# Minibinder variants against a Rhodococcus tail assembly chaperone

Target, a tail assembly chaperone from Rhodococcus: MASWPDALSLIGPIERPDAMAGFVYNPAEFKKFKVDIVENGKTISYEIPLTSYIPPEVTDYADSMIVERTNEVQKVRDERNENRQPIVGADPETAYPSNLDVLAWMLEMIEPDLAKHVAKWPYGARNEFWTRWQEESKLPVEKSEASSDSSDATE

Starting minibinder: MEEILKEVKELVKKGELDDPKVREEVKQKILEKLGDSINARFHKRLVTAVFANADKSKDGKLAAQFIIPFIERLFKDLNN

Predicted complex (target, then binder):
């Protein structure tokens, strides 16, 4: 490996095989969240980005759906309150968006086939999927190399 | 977050959440507590949308009635 000459050598002509970047953007090397679904003895596998690597158009879509759905819910709540009608906790027309709605909206854009599977799951499985995705996303490979939890303790 | 919920309940009891300036202060306190994760990003969007709808209310008393259950739901989601 050609060692990086000291920084003062940058003033003169420097022969280097490659420029040493302080950051390399290589999405092919991003860790993915792997999902295996067992159906009829057959395993179907998907890979989706860890949450910090979700493309911004996906998160922008989820943001817009949060606003749109919240506006719809608030209109229904206001109308029922004006008409002295109850707001029932289980009524989907009066429920603000949840993390599971965000999950569904993002998966529709990231991997529609996976989204179709997840949409059929019971609440507990969908909630566990959301939780596991968030937890896996907190432990990047680069952070493990830097002693991620130990760095909090020593700082 | 439990302190924010307690504070909001007292503001509703006194009728002070009818004042848009007070609602804005409460909103900012919640946003400051949410942090910077992707989960917090969506919660910040939700908080902003709910308070914007409260500010559109013709009757400020109606807006205050809905903020407590929303904050309780938000804190439940954050503890998961």
């Amino acid at each position: 490996m050609a060692s990086w000459p000291d920084a003062l050598s940058l003033i003169g002509p420097i022969e280097r095989p490659d420029a040493m970047a302080g950051f390399v953007y290589n999405p092919a090397e991003f860790k993915k969240f792997k999902v295996d679904i067992v159906e009829n003895g057959k395993t179907i596998s998907y890979e989706i980005p860890l949450t910090s690597y979700i493309p911004p158009e996906v998160t922008d879509y989820a943001d817009s759906m949060i606003v749109e759905r919240t506006n719809e819910v608030q209109k229904v709540r206001d109308e029922r309150n004006e008409n002295r009608q109850p707001i029932v906790g289980a009524d989907p027309e009066t429920a603000y968006p949840s993390n599971l709605d965000v999950l569904a909206w993002m998966l529709e854009m990231i991997e529609p086939d996976l989204a179709k599977h997840v949409a059929k799951w019971p609440y507990g499985a969908r909630n566990e999927f959301w939780t596991r995705w968030q937890e896996e996303s907190k432990l990047p490979v680069e952070k493990s190399e830097a002693s991620s939890d130990s760095s909090d303790a020593t700082e | 977050m439990e302190e924010i919920l307690k504070e909001v309940k007292e503001l509703v009891k006194k009728g002070e959440l009818d004042d848009p300036k007070v609602r804005e202060e409460v909103k900012q306190k919640i946003l400051e507590k949410l942090g910077d994760s992707i989960n917090a990003r969506f919660h910040k969007r939700l908080v902003t949308a709910v308070f914007a709808n409260a500010d559109k209310s013709k009757d400020g008393k109606l807006a205050a009635q809905f903020i407590i259950p929303f904050i309780e739901r938000l804190f439940k989601d954050l503890n998961n």

All structures and outcomes here are computed predictions, not laboratory measurements.

## P to D at position 69

Binder P69, in helix 4, has no consistent contact with the target. Mutating it to aspartate is predicted to strengthen binding. D69 forms a salt bridge with target R77, a likely source of the gain, though removing proline may also help the helix. This variant becomes the template.

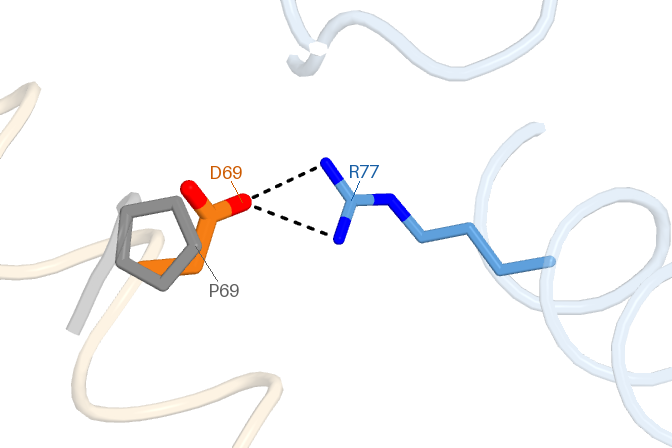
P to D at position 69 beside target R77, with the old side chain gray, the new one orange and target residues blue. Dashes in these pictures mark polar contacts in a single prediction; some don't hold up in repeat predictions, and the text doesn't count them.

## F to L at position 66

Binder F66, in helix 4, lies against target Q74 and R77. The leucine variant is expected to be a much weaker binder and is dropped. It cannot be placed reliably on the target. Leucine may give up an aromatic interaction with the arginine while offering nothing polar in exchange.

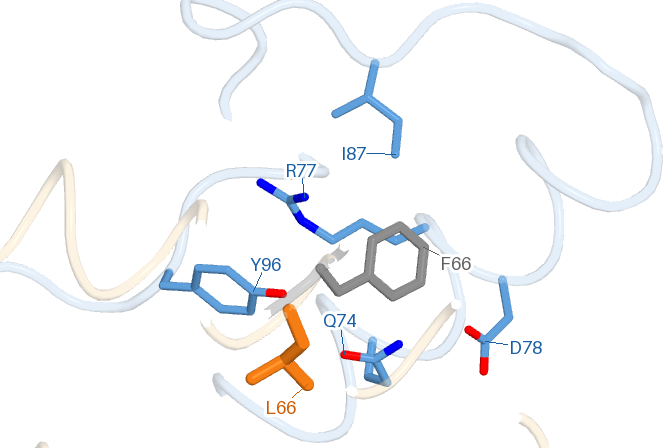
F to L at position 66, near target Q74, R77 and Y96.

## I to T at position 38

Binder I38, in helix 3, rests on target T51. Threonine here underperforms in silico, so isoleucine stays. The new contacts are uncertain, but a smaller, more polar side chain plausibly buries less of the target's surface.

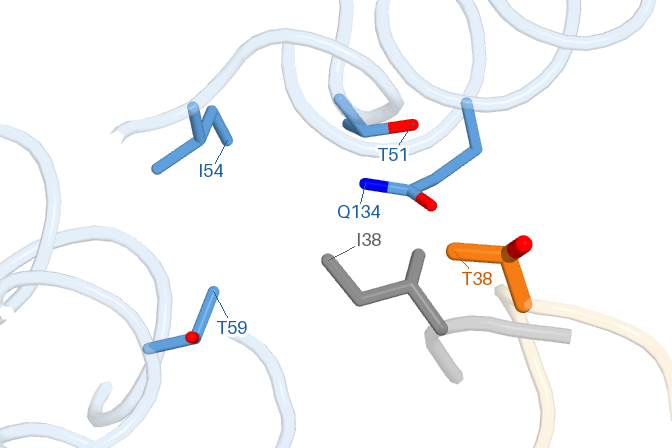
I to T at position 38, near target T51, I54 and T59.

## K to Q at position 56

Binder K56, in helix 3, makes no lasting target contact. Glutamine leaves predicted binding about the same and is not kept. It does not engage the target either. Elsewhere, binder R73 gains a hydrogen bond to the backbone of target G89, while binder R41 and R45 lose touch with target D60 and V67, respectively.

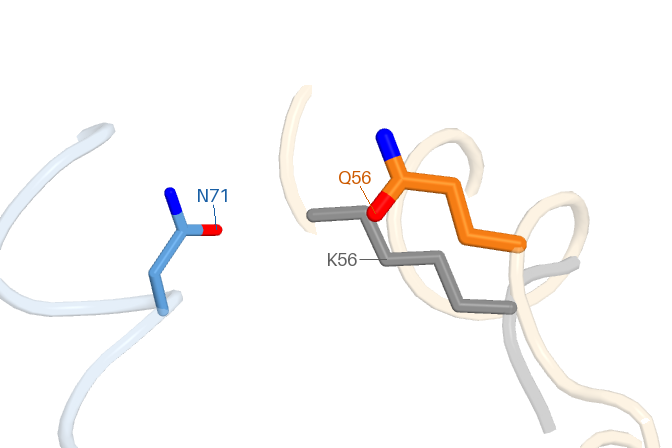
K to Q at position 56, with target N71.

## R to N at position 41, V to R at position 50, R to Y at position 73

Binder R41 forms salt bridges with target D60 and D63, binder V50 touches target Y96, and binder R73 sits near the like charge of target R77. Together, the three mutations are predicted to destabilize the complex severely, and the template stands. No dependable arrangement emerges. Lost salt bridges or a crowded Y96 could be responsible, but the effects cannot be separated.

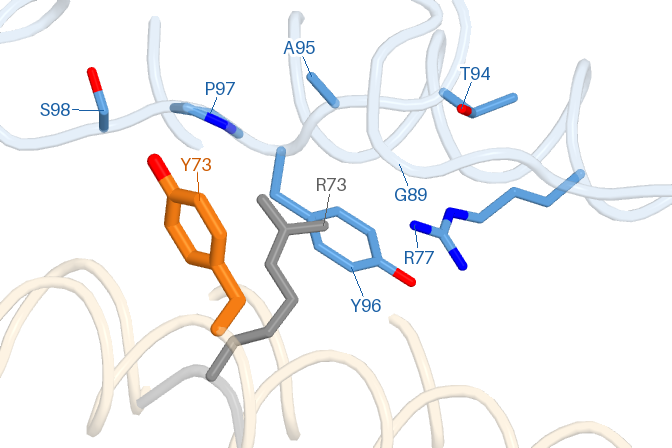
R to Y at position 73, near target R77, A95 and Y96.

## N to Y at position 39, N to G at position 53, D to K at position 69

Binder N39 grazes target N99 and W130. Binder N53 hydrogen bonds to target N71 and touches Q74, while binder D69 pairs with target R77. The combined variant is predicted to weaken binding and is set aside. Its geometry is unresolved. Lysine could repel R77 and glycine removes a hydrogen-bonding side chain, though no single mutation can be blamed.

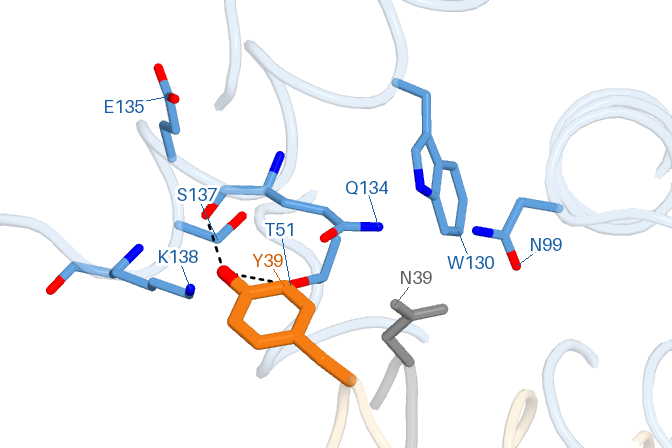
N to Y at position 39, near target N99, W130 and Q134.

## F to W at position 42

Binder F42, in helix 3, nestles among target A62, I66, V102 and M106. With tryptophan, the design is expected to be a weaker binder, so the template is unchanged. The model cannot settle on a binding mode. The larger ring may not fit this hydrophobic patch.

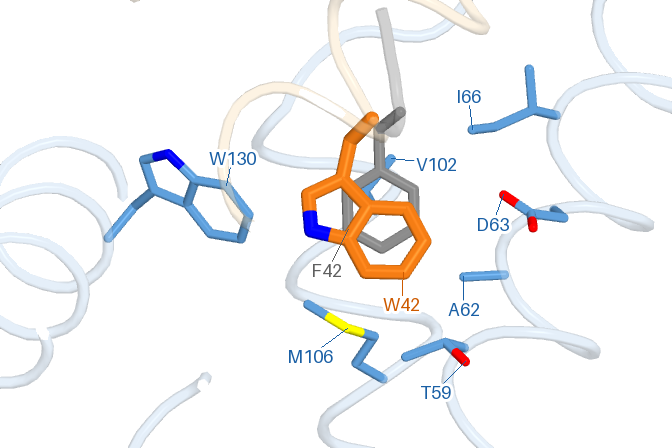
F to W at position 42, among target A62, I66, V102 and M106.

## F to L at position 42

Leucine now replaces the same phenylalanine on that nonpolar patch. This variant underperforms in silico, and F42 stays. There is no trustworthy structure to inspect, but the two substitutions suggest that size and shape matter as well as hydrophobicity.

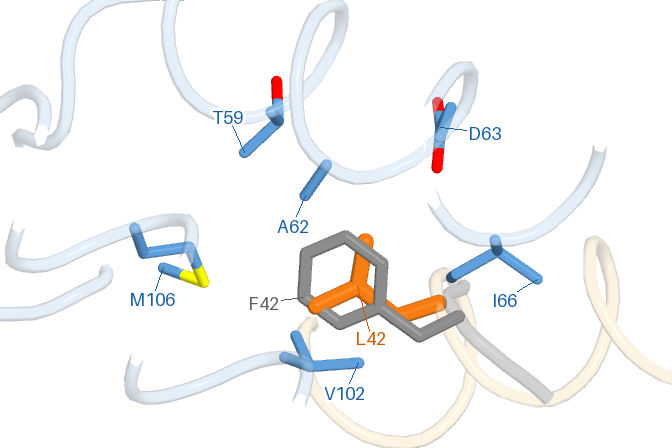
F to L at position 42, among target A62, I66, V102 and M106.

## R to T at position 41

Binder R41 reaches from helix 3 to the target's acidic D60 and D63. Threonine is predicted to weaken binding sharply and is discarded. Its contacts cannot be assigned with confidence. The short, branched side chain probably reaches neither aspartate, and it also suits a helix less well.

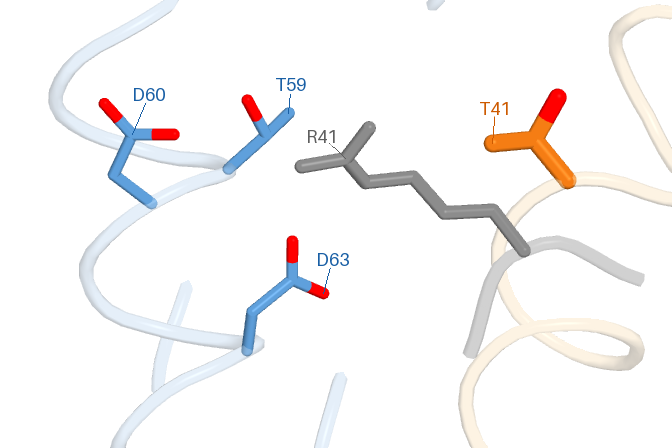
R to T at position 41, with target T59, D60 and D63.

## I to L at position 38, N to L at position 53, R to M at position 73

Binder I38 touches target T51, binder N53 engages target N71 and Q74, and binder R73 lies close to target R77. Mutating all three is predicted to destabilize the complex, so none is retained. The binder's placement is uncertain. Leucine cannot reproduce the side-chain hydrogen bond to N71, which is one possible cause among several.

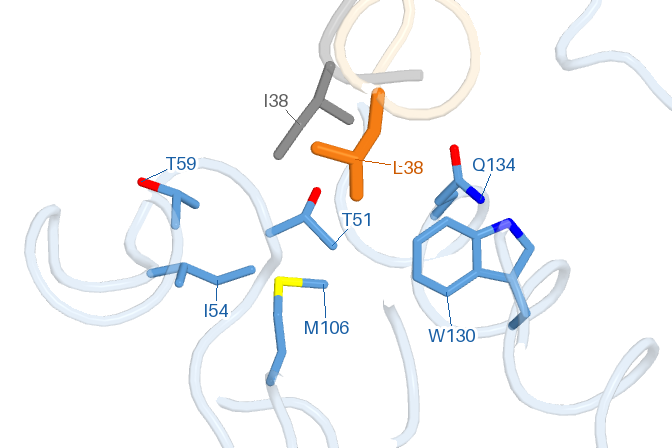
I to L at position 38, near target T51, I54 and W130.

## F to N at position 66

Asparagine replaces the binder ring that lies against target Q74 and R77. The variant is expected to be a much stronger binder and becomes the template. N66 hydrogen bonds to R77, and further hydrogen bonds appear from binder R41 to target T59 and from binder D59 to target N81. Given the leucine result, the benefit likely comes from a polar partner for R77 rather than from smaller size alone.

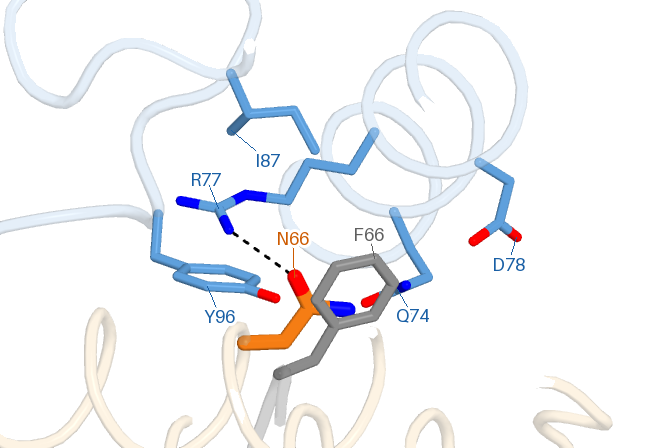
F to N at position 66, near target Q74, R77 and D78.

## G to K at position 60

Binder G60, in helix 4, has no regular partner on the target. Lysine makes essentially no difference in silico and is not adopted. It finds no partner either, which probably explains the neutral result.

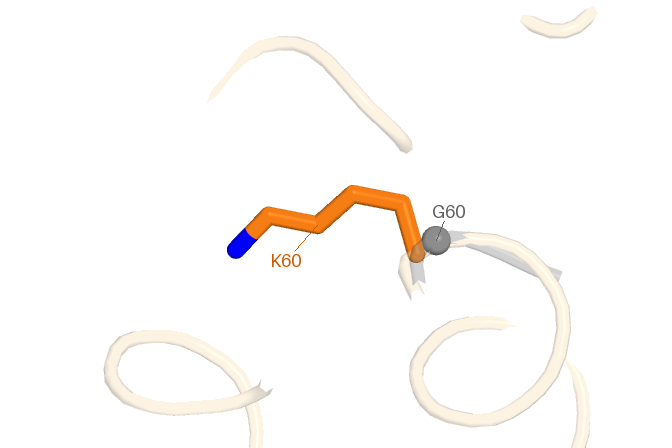
G to K at position 60, with no target residue close enough to show.

## F to R at position 42, R to K at position 45, R to K at position 73

Binder F42 covers the hydrophobic patch and target T59. Binder R45 lies along target I66 and V67 and forms a salt bridge with D63. In this template, binder R73 touches target A95 and hydrogen bonds to the Y96 backbone. The triple variant underperforms in silico and is dropped.

R42 reaches only I66 and M106, K45 touches D63 and V67 without the salt bridge, and K73 rests on Y96 and S98 without the hydrogen bond. Binder I38, N39 and R41 also lose contacts. Putting charge on a nonpolar patch is plausibly costly, but that effect is not isolated.

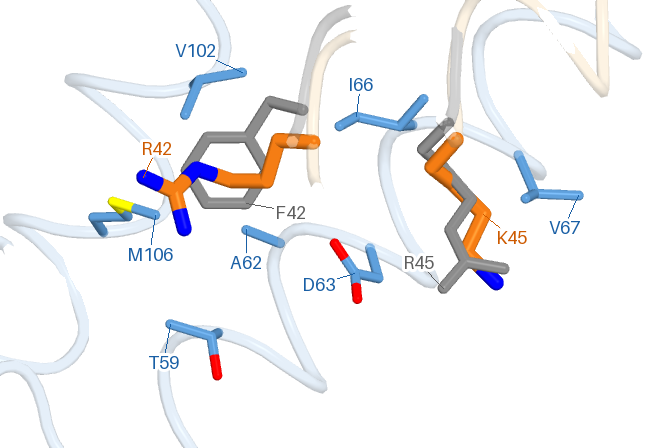
F to R at position 42 and R to K at position 45, near target D63, I66, V67 and M106.

## R to H at position 41

Binder R41 now hydrogen bonds to target T59 as well as pairing with D60 and D63. Histidine leaves the predicted stability of the complex about level, and the template keeps arginine. H41 sits against D63 and hydrogen bonds to it. Engaging D63 may therefore be enough, although the contrast with threonine spans different templates.

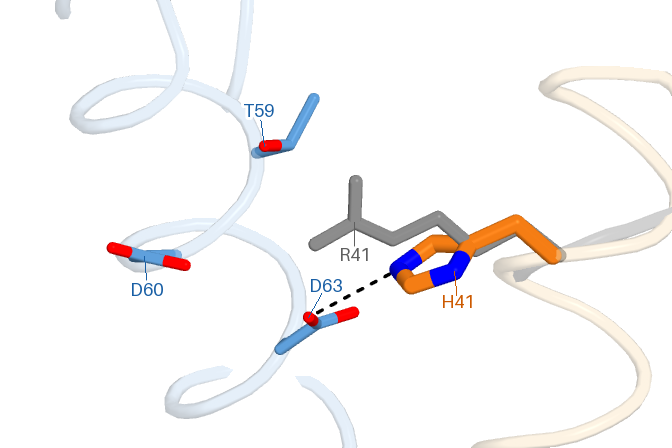
R to H at position 41, with target T59, D60 and D63.

## I to F at position 38, N to A at position 39, F to I at position 75

Binder I38 and N39 touch target T51 and W130, respectively, while binder F75, in helix 4, has no persistent target contact. The combination is predicted to stabilize the complex and becomes the template. F38 spreads across target T51, I54, T59, M106 and W130. A39 only brushes target N99, W130 and Q134, and I75 stays out of the interface. Broader packing by F38 is an appealing explanation, but the credit belongs to the set.

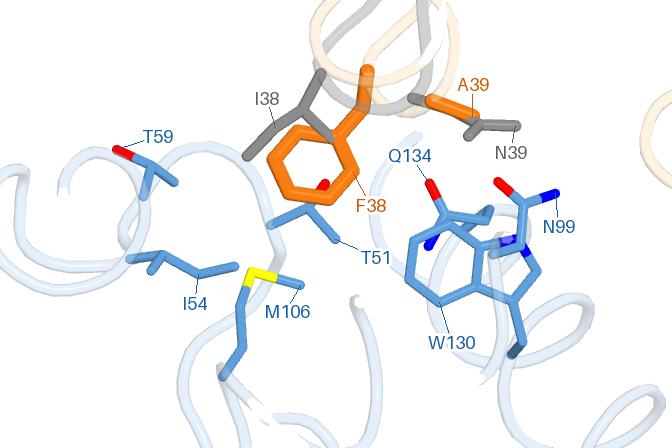
I to F at position 38 and N to A at position 39, near target T51, I54, M106 and W130.

## A to L at position 49

Binder A49, in helix 3, contacts target T70. The leucine variant is expected to bind about equally well, so alanine stays. L49 adds target I66 and V67, but binder F42, R45 and N53 lose their contacts with target M106, V67 and N71, respectively. The gains and losses may cancel.

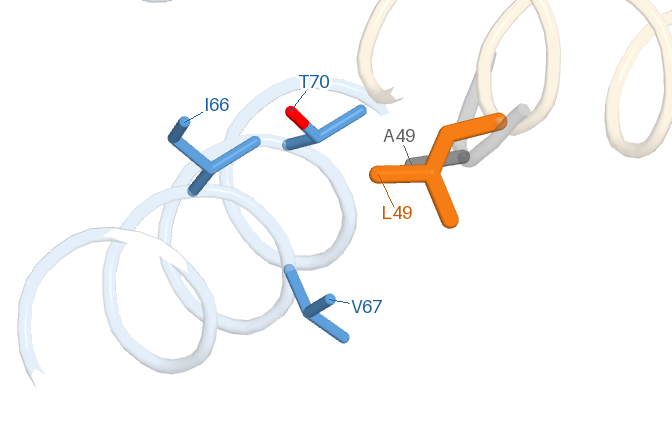
A to L at position 49, with target I66, V67 and T70.

## The best design and what this target wants

The best design carries F38, A39, N66, D69 and I75, and it far outperforms the starting minibinder in silico.

Its sequence: MEEILKEVKELVKKGELDDPKVREEVKQKILEKLGDSFAARFHKRLVTAVFANADKSKDGKLAAQNIIDFIERLIKDLNN

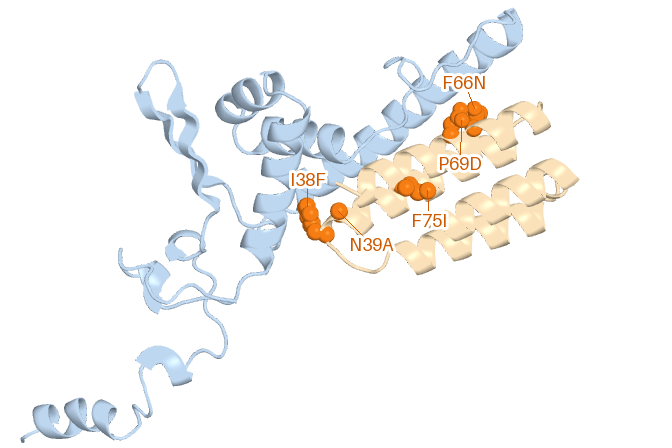
The final complex, with the target pale blue, the binder pale orange and side chains that differ from the start as orange spheres.

Along binder helix 3, the predictions favor a hydrophobic center with polar residues beside it. Phenylalanine at position 42 suits the patch around target I66, V102 and M106 better than leucine or tryptophan. Phenylalanine at 38, favored as part of a combination, extends the packing toward target I54 and W130. Position 41 appears to need a side chain that engages target D63, such as arginine or histidine. The best model also keeps binder R45 on target D63 and binder N53 on target N71, though neither is varied alone.

Along helix 4, the predictions favor polar partners for target R77: asparagine at 66 for a hydrogen bond and aspartate at 69 for a salt bridge.

They disfavor leucine at 66 and threonine at 41 most clearly, and also threonine at 38. Positive charge at 42, 50 or 69 is suspect, but only from combined mutations. Extra bulk at 49 and the changes at noncontacting positions 56 and 60 bring no predicted benefit.